User: A lone tryptophan sits in the site on this target, a type II toxin-antitoxin system RelE/ParE family toxin from Pseudomonadota. The binder is a nanobody, numbered sequentially along its chain.

Target: MPTKKPIIWMGSSRSDLTKMPEAVKKDFGGALHGAQEGRSPEQAKALKGKVKGAVQLSEDDDGDTYRAVYTTELNDIVYVLHCFQKKSKSGISTPRIDVDLIERRLKDARMLHKQRRKAKR

Starting binder: QVQLQESGGGLVQPGGSLRLSCAASGLSISTNYMSWYRQAPGKERELVATTGPFDIDTQYADSVKGRFTISRDNAKNTVSLQMNSLKPEDTAVYYCNLEYFYYLGFKQYWGQGTQVTVSS

Folding the sequences together gives this model.
Amino acid sequence: MPTKKPIIWMGSSRSDLTKMPEAVKKDFGGALHGAQEGRSPEQAKALKGKVKGAVQLSEDDDGDTYRAVYTTELNDIVYVLHCFQKKSKSGISTPRIDVDLIERRLKDARMLHKQRRKAKR
Amino acid sequence: QVQLQESGGGLVQPGGSLRLSCAASGLSISTNYMSWYRQAPGKERELVATTGPFDIDTQYADSVKGRFTISRDNAKNTVSLQMNSLKPEDTAVYYCNLEYFYYLGFKQYWGQGTQVTVSS
């Protein structure tokens, strides 16, 4: 019987998500639930470059853009890496700080995943 | 309905040990974060120990590190707290907590608590 993949919340990602508007939390919660069941939400976008292997969800609310970044490349677990608001400043791209944090937490998630697979034996 | 039931509390002398157990029904613990909290009289409830799925992301309060060990038994759907080298300041009601991620947010389930008293 296949079971729902567990979620591991990296760093402050859990608390960051809970601070978002209710509509955003509902949409991201549904998408993450789908990822736990092995589905790829239509609104999810694969990230590239130094954060390749992560997937980004985006949701607009009242003129603001919110993001949730997770990965399912590490079989049987969903790692939520970073949840944040993209401010409507002059810069259109994701701030370097958020990209660097995602990269760091992706590395951490891969390290945790290796340790879990060793202990499983 | 999800239910958590703690057991194993009691009276013990300083330096002694106790093992608390928390049986969960209505929901599997295997894919969820499980935690122990405690609340002493006149104080706020504080986190003692937490463990994530597959024992990933296990954390302890500084005041209990090296003395307390959280563990889970997925087959019995139970989580335990081994408490060694107990001190009077460990006296509190201990609560088992299960956090379930639900697509509408987070849901927390609490047991009724079990009293631990460390006294000469």
């Amino acid at each position: 019987m296949p079971t729902k993949k567990p979620i591991i919340w990296m760093g402050s990602s859990r608390s960051d998500l809970t601070k978002m508007p209710e509509a955003v939390k509902k949409d991201f919660g549904g998408a993450l639930h789908g990822a736990q069941e092995g589905r790829s939400p239509e609104q999810a976008k694969a990230l590239k470059g130094k954060v390749k292997g992560a997937v980004q969800l985006s949701e607009d609310d009242d003129g603001d853009t919110y993001r949730a970044v997770y990965t399912t490349e590490l079989n049987d677990i969903v790692y939520v890496l970073h949840c944040f608001q993209k401010k409507s400043k002059s810069g259109i791209s994701t701030p370097r700080i958020d990209v660097d944090l995602i990269e760091r937490r992706l590395k951490d998630a891969r390290m945790l995943h290796k340790q879990r697979r060793k202990a499983k034996r | 309905q999800v239910q958590l039931q703690e057991s194993g509390g009691g009276l013990v002398q300083p330096g002694g040990s106790l093992r608390l157990s928390c049986a969960a029904s209505g929901l599997s613990i295997s894919t969820n974060y499980m935690s122990w909290y405690r609340q002493a009289p006149g104080k706020e409830r504080e986190l003692v120990a937490t463990t994530g799925p597959f024992d990933i992301d296990t954390q302890y309060a500084d005041s209990v590190k090296g003395r307390f060990t959280i563990s889970r038994d997925n087959a019995k759907n139970t989580v335990s707290l081994q408490m060694n080298s107990l001190k009077p300041e460990d006296t509190a009601v201990y609560y088992c907590n299960l956090e379930y991620f639900y697509y509408l947010g987070f849901k927390q389930y609490w047991g009724q608590g079990t009293q631990v008293t460390v006294s000469s």

How do they meet?

Expert: All structures and binding effects here are a model's predictions, plausible but unmeasured. That tryptophan, target Trp9, lies on a strand and touches binder Tyr33 in CDR1 and Phe101 and Phe106 in CDR3. CDR2 covers target Pro6 and Ile8, while binder Glu99 pairs with target Arg14. Each mutant is compared with its parent, the best design so far.

User: Binder Asp57 in CDR2 grazes target Trp9, and Phe106 rests against target Trp9, Arg14 and Thr18. Real talk, is D57Y with F106Q bad news for binding?

Expert: Yes, predicted binding suffers badly, and no reliable pose emerges. Glutamine may be a poor substitute for a ring against tryptophan, though either mutation could be responsible.

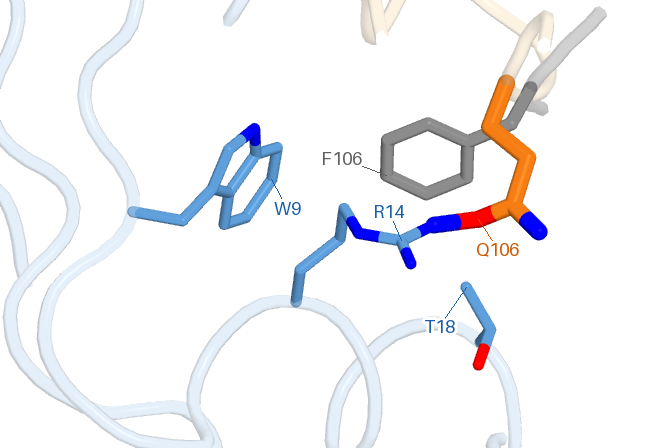
F106Q beside target Trp9, Arg14 and Thr18, with the old side chain gray, the new one orange and target residues blue. Here and below, any dashes link polar atoms that lie close in one sampled model; the text counts only contacts that most of the models share.

User: Binder Tyr33 leans on target Trp9, and Leu104 in CDR3 on target Lys26. True or false: with Y33F and L104A, the binder falls short of the parent.

Expert: True, it is predicted to bind less well, and its placement is uncertain. The lost hydroxyl or the shortened side chain could matter.

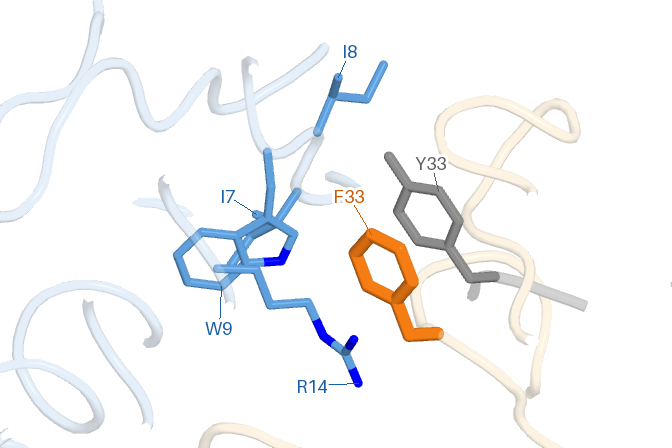
Y33F with target Ile7, Ile8, Trp9 and Arg14.

User: Binder Ser30 in CDR1 has no lasting contact, and Leu104 meets target Lys26. Does the mutant with S30I and L104G hold on more tightly?

Expert: Seemingly not; its modelled grip stays similar, so the parent stays. Ile30 finds no partner, Gly104 brushes target Lys25 and Gly29, and binder Tyr103 gains target His33. The leucine looks dispensable.

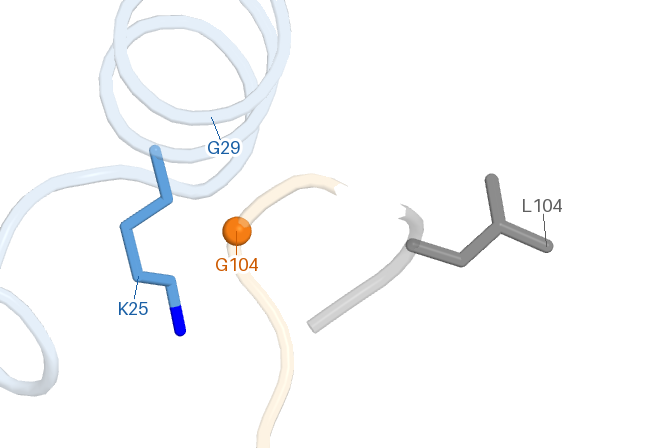
L104G near target Lys25 and Gly29, with the old binder overlaid on the new pose.

User: Binder Ile56 in CDR2 touches target Ile8, Leu112 and Arg116, while Phe101 covers target Ile7, Trp9, Gly29 and Leu32. Does I56V with F101T help or hurt?

Expert: It helps predicted binding, and this becomes the parent. The pose shifts: Val56 keeps target Ile8 and Leu112, while Thr101 hydrogen-bonds to target Lys4 and Gln36 and rests on His33. Binder Thr31 gains target Lys5, and Phe106 trades target Arg14 for Leu17 and Gly29. Binder Tyr100 loses a hydrogen bond to target Lys4, and Leu104 eases off target Lys26. A small polar residue at 101 may let CDR3 settle better, although the two mutations are not tested apart.

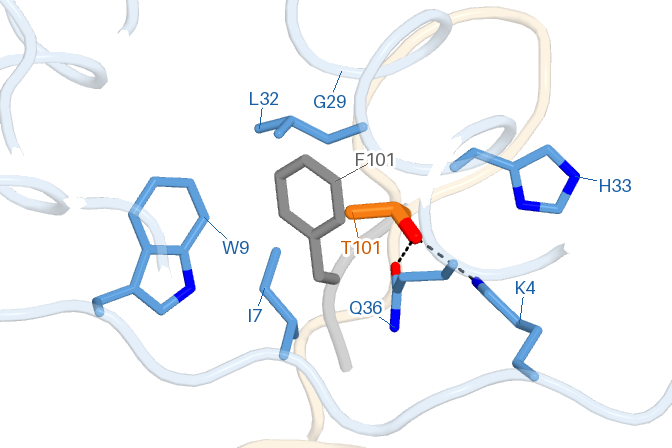
F101T among target Lys4, Trp9, His33 and Gln36.

User: Binder Leu104 now only skims target Lys26. Is L104G alone harmful or helpful?

Expert: Helpful, apparently: computed binding improves, and the mutation is kept. Gly104 skims the same lysine, so contacts don't explain the gain. Glycine's flexibility may suit the shifted loop more than the original one.

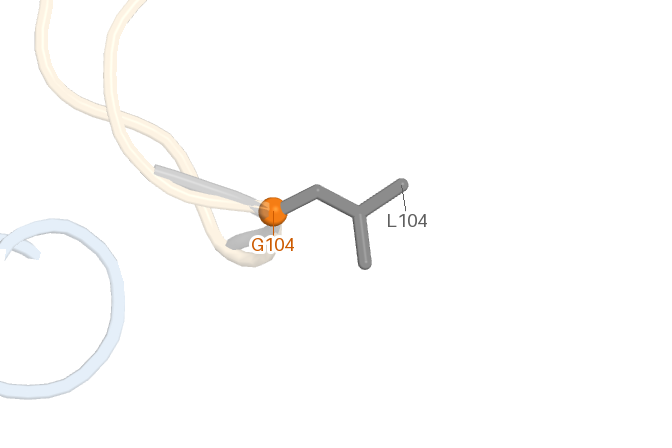
L104G in the binder, with no target residue near enough to draw.

User: Binder Tyr33 now lies against target Ile8 and Trp9 and hydrogen-bonds to the latter's backbone. Tyr102 in CDR3 grazes target Gly29, Gly30 and His33. Do Y33R and Y102R undermine what the parent does well?

Expert: Yes, severely, according to the prediction, which yields no dependable pose. Two added positive charges probably suit this lysine- and arginine-rich site poorly, and two rings are lost too.

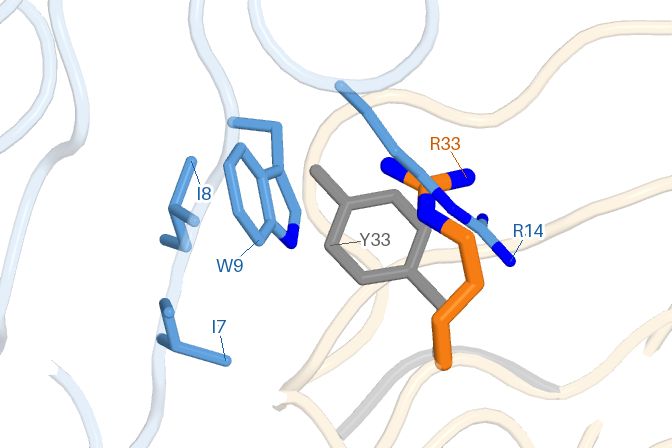
Y33R overlaid on the parent's pose, near target Ile8, Trp9 and Arg14.

User: Binder Thr101 hydrogen-bonds to target Lys4 and Gln36 and touches His33. Real talk, is T101D bad news?

Expert: Yes, expected binding suffers greatly, with no convincing pose. Despite the nearby lysine, aspartate probably cannot replace threonine's hydroxyl and methyl, and partly burying a charge is costly.

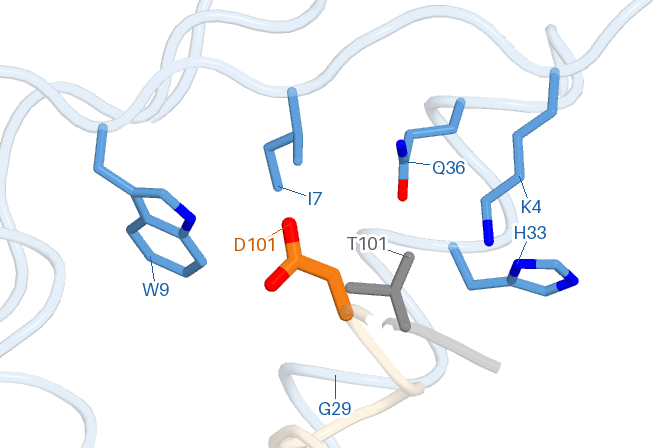
T101D overlaid on the parent's pose, near target Lys4, His33 and Gln36.

User: Binder Ser28 in CDR1 has no stable contact, and Tyr100 in CDR3 lies against target Lys4. True or false: with S28T and Y100E, the binder no longer binds as well as the parent.

Expert: False; it is predicted to bind better, and both mutations carry forward. Glu100 forms a salt bridge with target Lys4, although target Ile7 loses a backbone hydrogen bond with binder Thr31 and contact with binder Pro53. Thr28 still has no partner, so the charge pair is a plausible cause, but it is not isolated.

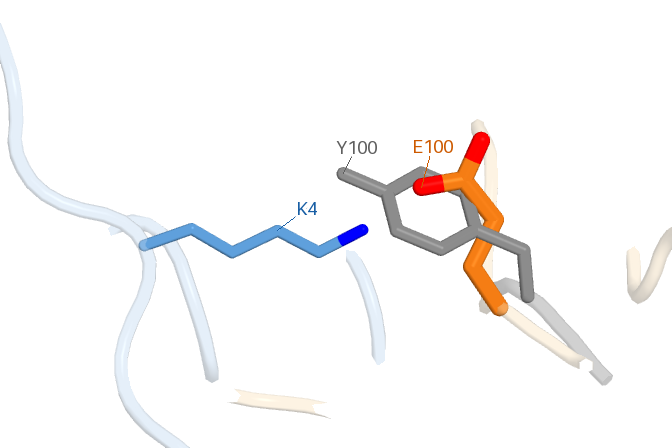
Y100E beside target Lys4.

User: Binder Gln108 in CDR3 makes no persistent contact. Does the Q108E mutant hold on more tightly?

Expert: Seemingly not; its predicted grip is similar, and the parent stands. Glu108 also lacks a partner, suggesting that negative charge needs the right placement to help.

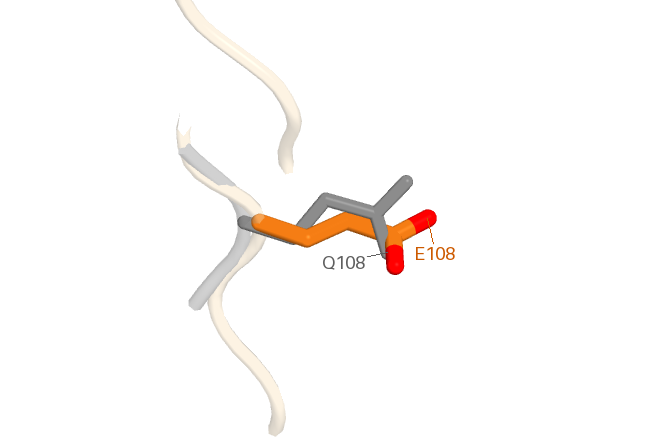
Q108E in the binder, with no target residue within drawing range.

User: Binder Pro53 in CDR2 nestles against target Pro6 and Ile8. Does P53E help or hurt?

Expert: It hurts modelled binding a great deal. Glu53 only brushes target Pro6 and Arg116, binder Val56 loses target Ile8, and Phe106 loses target Arg14, which it touches again in the parent. This nonpolar patch probably prefers a compact, rigid ring to a carboxylate.

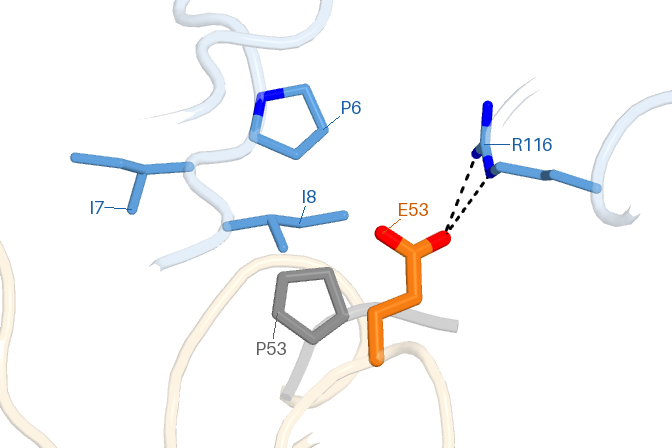
P53E with target Pro6, Ile7, Ile8 and Arg116.

User: Binder Tyr102 lightly touches target Gly29, Gly30 and His33. Is Y102K harmful or helpful?

Expert: Very harmful, apparently: predicted binding falls and the pose becomes uncertain. Such light contacts hardly explain that. Repulsion from target Lys4 is possible, or tyrosine may support the loop's shape.

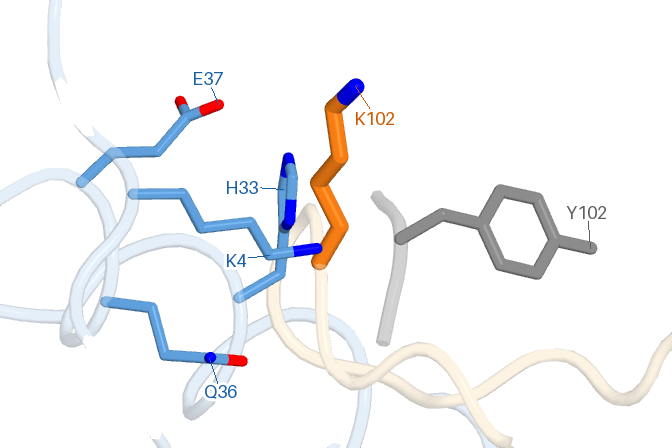
Y102K overlaid on the parent's pose, near target Lys4, His33, Gln36 and Glu37.

User: Binder Glu99 in CDR3 forms a salt bridge with target Arg14, and Tyr102 has those same light contacts. Do E99D and Y102V undermine the parent?

Expert: Yes, they strongly undermine its computed binding. Asp99 keeps the bridge and lies against the arginine, and Val102 keeps the light contacts, but binder Phe106 loses target Arg14. The shorter acid might reposition that arginine, or the missing tyrosine might matter; the contacts leave it open.

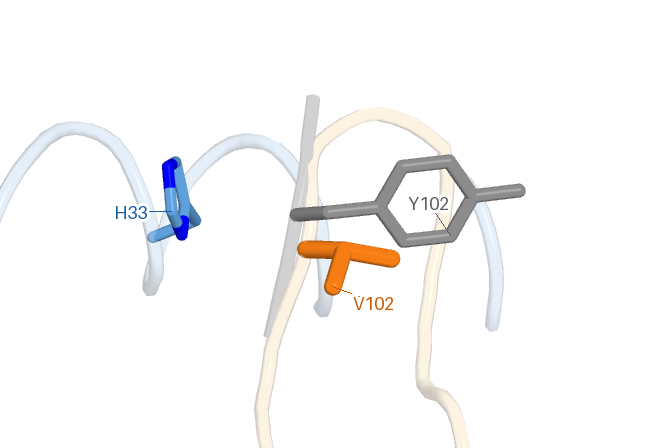
Y102V beside target His33.

User: Binder Asp57 grazes target Trp9, while Thr101 engages target Lys4, His33 and Gln36. Real talk, is D57E with T101R bad news?

Expert: Yes, predicted binding suffers heavily, and no trustworthy pose appears. Arginine is probably too bulky for threonine's spot and brings like charge toward target Lys4, though D57E may contribute.

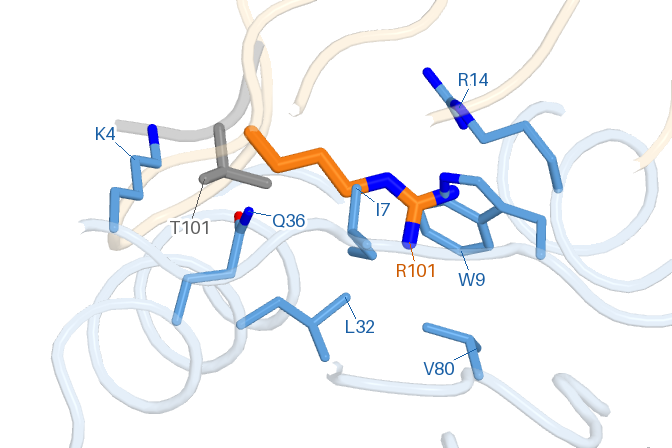
T101R overlaid on the parent's pose, near target Lys4, Trp9, Leu32 and Gln36.

User: Binder Tyr33 touches target Trp9 and bonds to its backbone, while Tyr103 in CDR3 skims target Gly30 and His33. True or false: Y33D with Y103L leaves the binder behind the parent.

Expert: True, it is expected to bind less well. Asp33 forms a salt bridge with target Arg14, and Leu103 skims the same residues as before. Binder Thr31 regains its backbone bond to target Ile7, but Phe106 loses target Arg14. The new bridge may not repay leaving the tryptophan, although Y103L could share the blame.

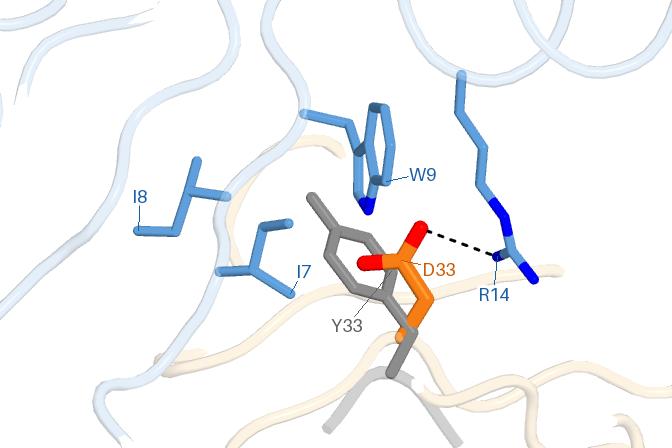
Y33D with target Ile7, Ile8, Trp9 and Arg14.

User: Binder Thr31 in CDR1 rests on target Lys5 and Pro6, and Phe106 sits among target Trp9, Arg14, Leu17, Lys25 and Gly29. Does the mutant with T31Y and F106Y hold on more tightly?

Expert: Seemingly not; its modelled grip loosens sharply. Tyr31 keeps only target Pro6, and Tyr106 touches target Leu17 and Thr18. Binder Tyr33 and Thr50 pick up target Arg14, and Thr101 target Gly29, but target Lys4 loses its salt bridge to Glu100 and a hydrogen bond to Thr101. The added hydroxyl may displace the ring at 106, or the bulk at 31 may tilt the binder.

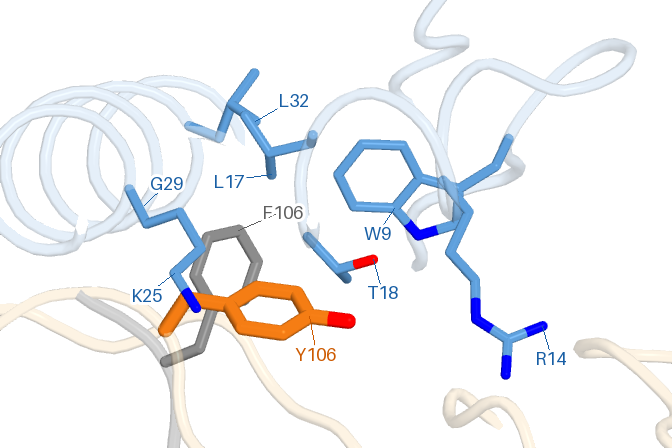
F106Y among target Trp9, Arg14, Leu17 and Thr18.

User: Binder Phe54 in CDR2 covers target Pro6, Ile77 and Arg116, and Gly104 just reaches target Lys26. Does F54K with G104F help or hurt?

Expert: It hurts badly in the prediction, leaving no settled pose. Lysine may be repelled by target Arg116, and phenylalanine restores bulk where glycine seems preferable; either could be enough.

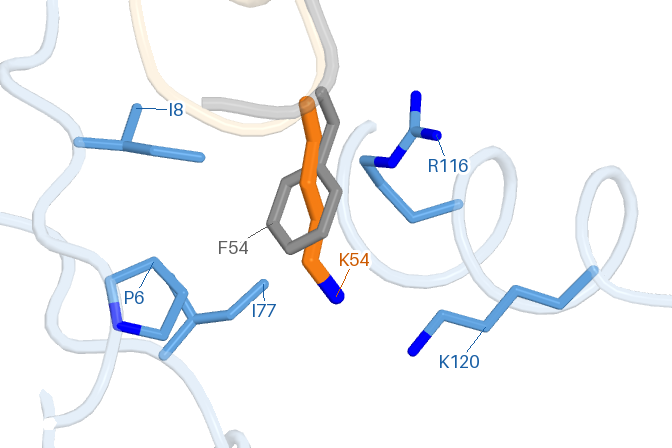
F54K overlaid on the parent's pose, near target Pro6, Ile77 and Arg116.

User: Binder Thr31 meets target Lys5 and Pro6, and Phe54 meets target Pro6, Ile77 and Arg116. Is T31A with F54M harmful or helpful?

Expert: Neither, apparently: predicted binding is about level, and the parent stays. Ala31 retains target Pro6, while Met54 retains target Ile77 and Arg116. Another sizeable nonpolar side chain seems adequate at 54.

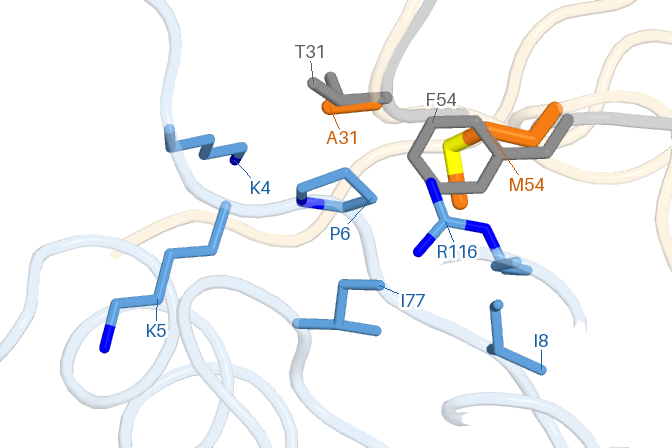
T31A and F54M with target Lys5, Pro6, Ile77 and Arg116.

User: Which design comes out best overall?

Expert: The one carrying S28T, I56V, Y100E, F101T and L104G. It is predicted to bind far better than the starting binder, with a confidently modelled interface.

Final binder: QVQLQESGGGLVQPGGSLRLSCAASGLTISTNYMSWYRQAPGKERELVATTGPFDVDTQYADSVKGRFTISRDNAKNTVSLQMNSLKPEDTAVYYCNLEETYYGGFKQYWGQGTQVTVSS

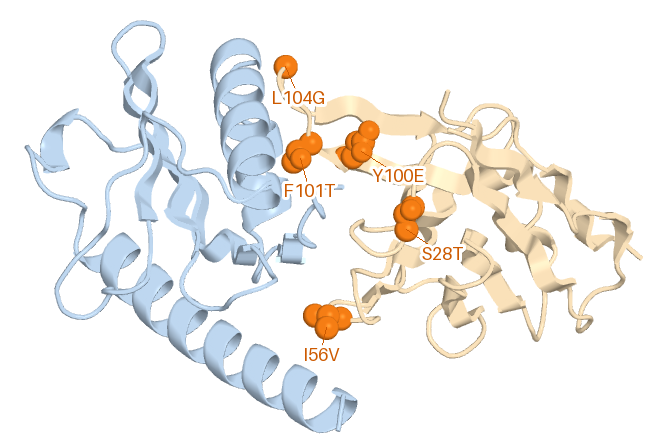
The whole final complex, with the target pale blue, the binder pale orange and side chains that differ from the start as orange spheres.

User: So what does this target want from a binder?

Expert: The predictions favor aromatic rings around target Trp9: binder Tyr33, which also hydrogen-bonds to its backbone, and Phe106, which reaches the neighboring helices. They favor Glu99 and Glu100 opposite target Arg14 and Lys4, small, neutral Thr101 bonding to target Lys4 and Gln36, and glycine at 104 in this pose. In CDR2 they favor nonpolar cover for target Pro6, Ile8, Ile77 and Leu112, from Pro53, Val56 and phenylalanine or perhaps methionine at 54. A small residue appears sufficient at binder position 31, and Tyr102 seems worth keeping despite its light contacts.

They disfavor acids at binder positions 53 and 101, so the target's basic surface does not welcome negative charge everywhere. They also warn against adding lysine or arginine at the interface: every mutant that does so is predicted to bind far worse, although only Y102K tests that alone.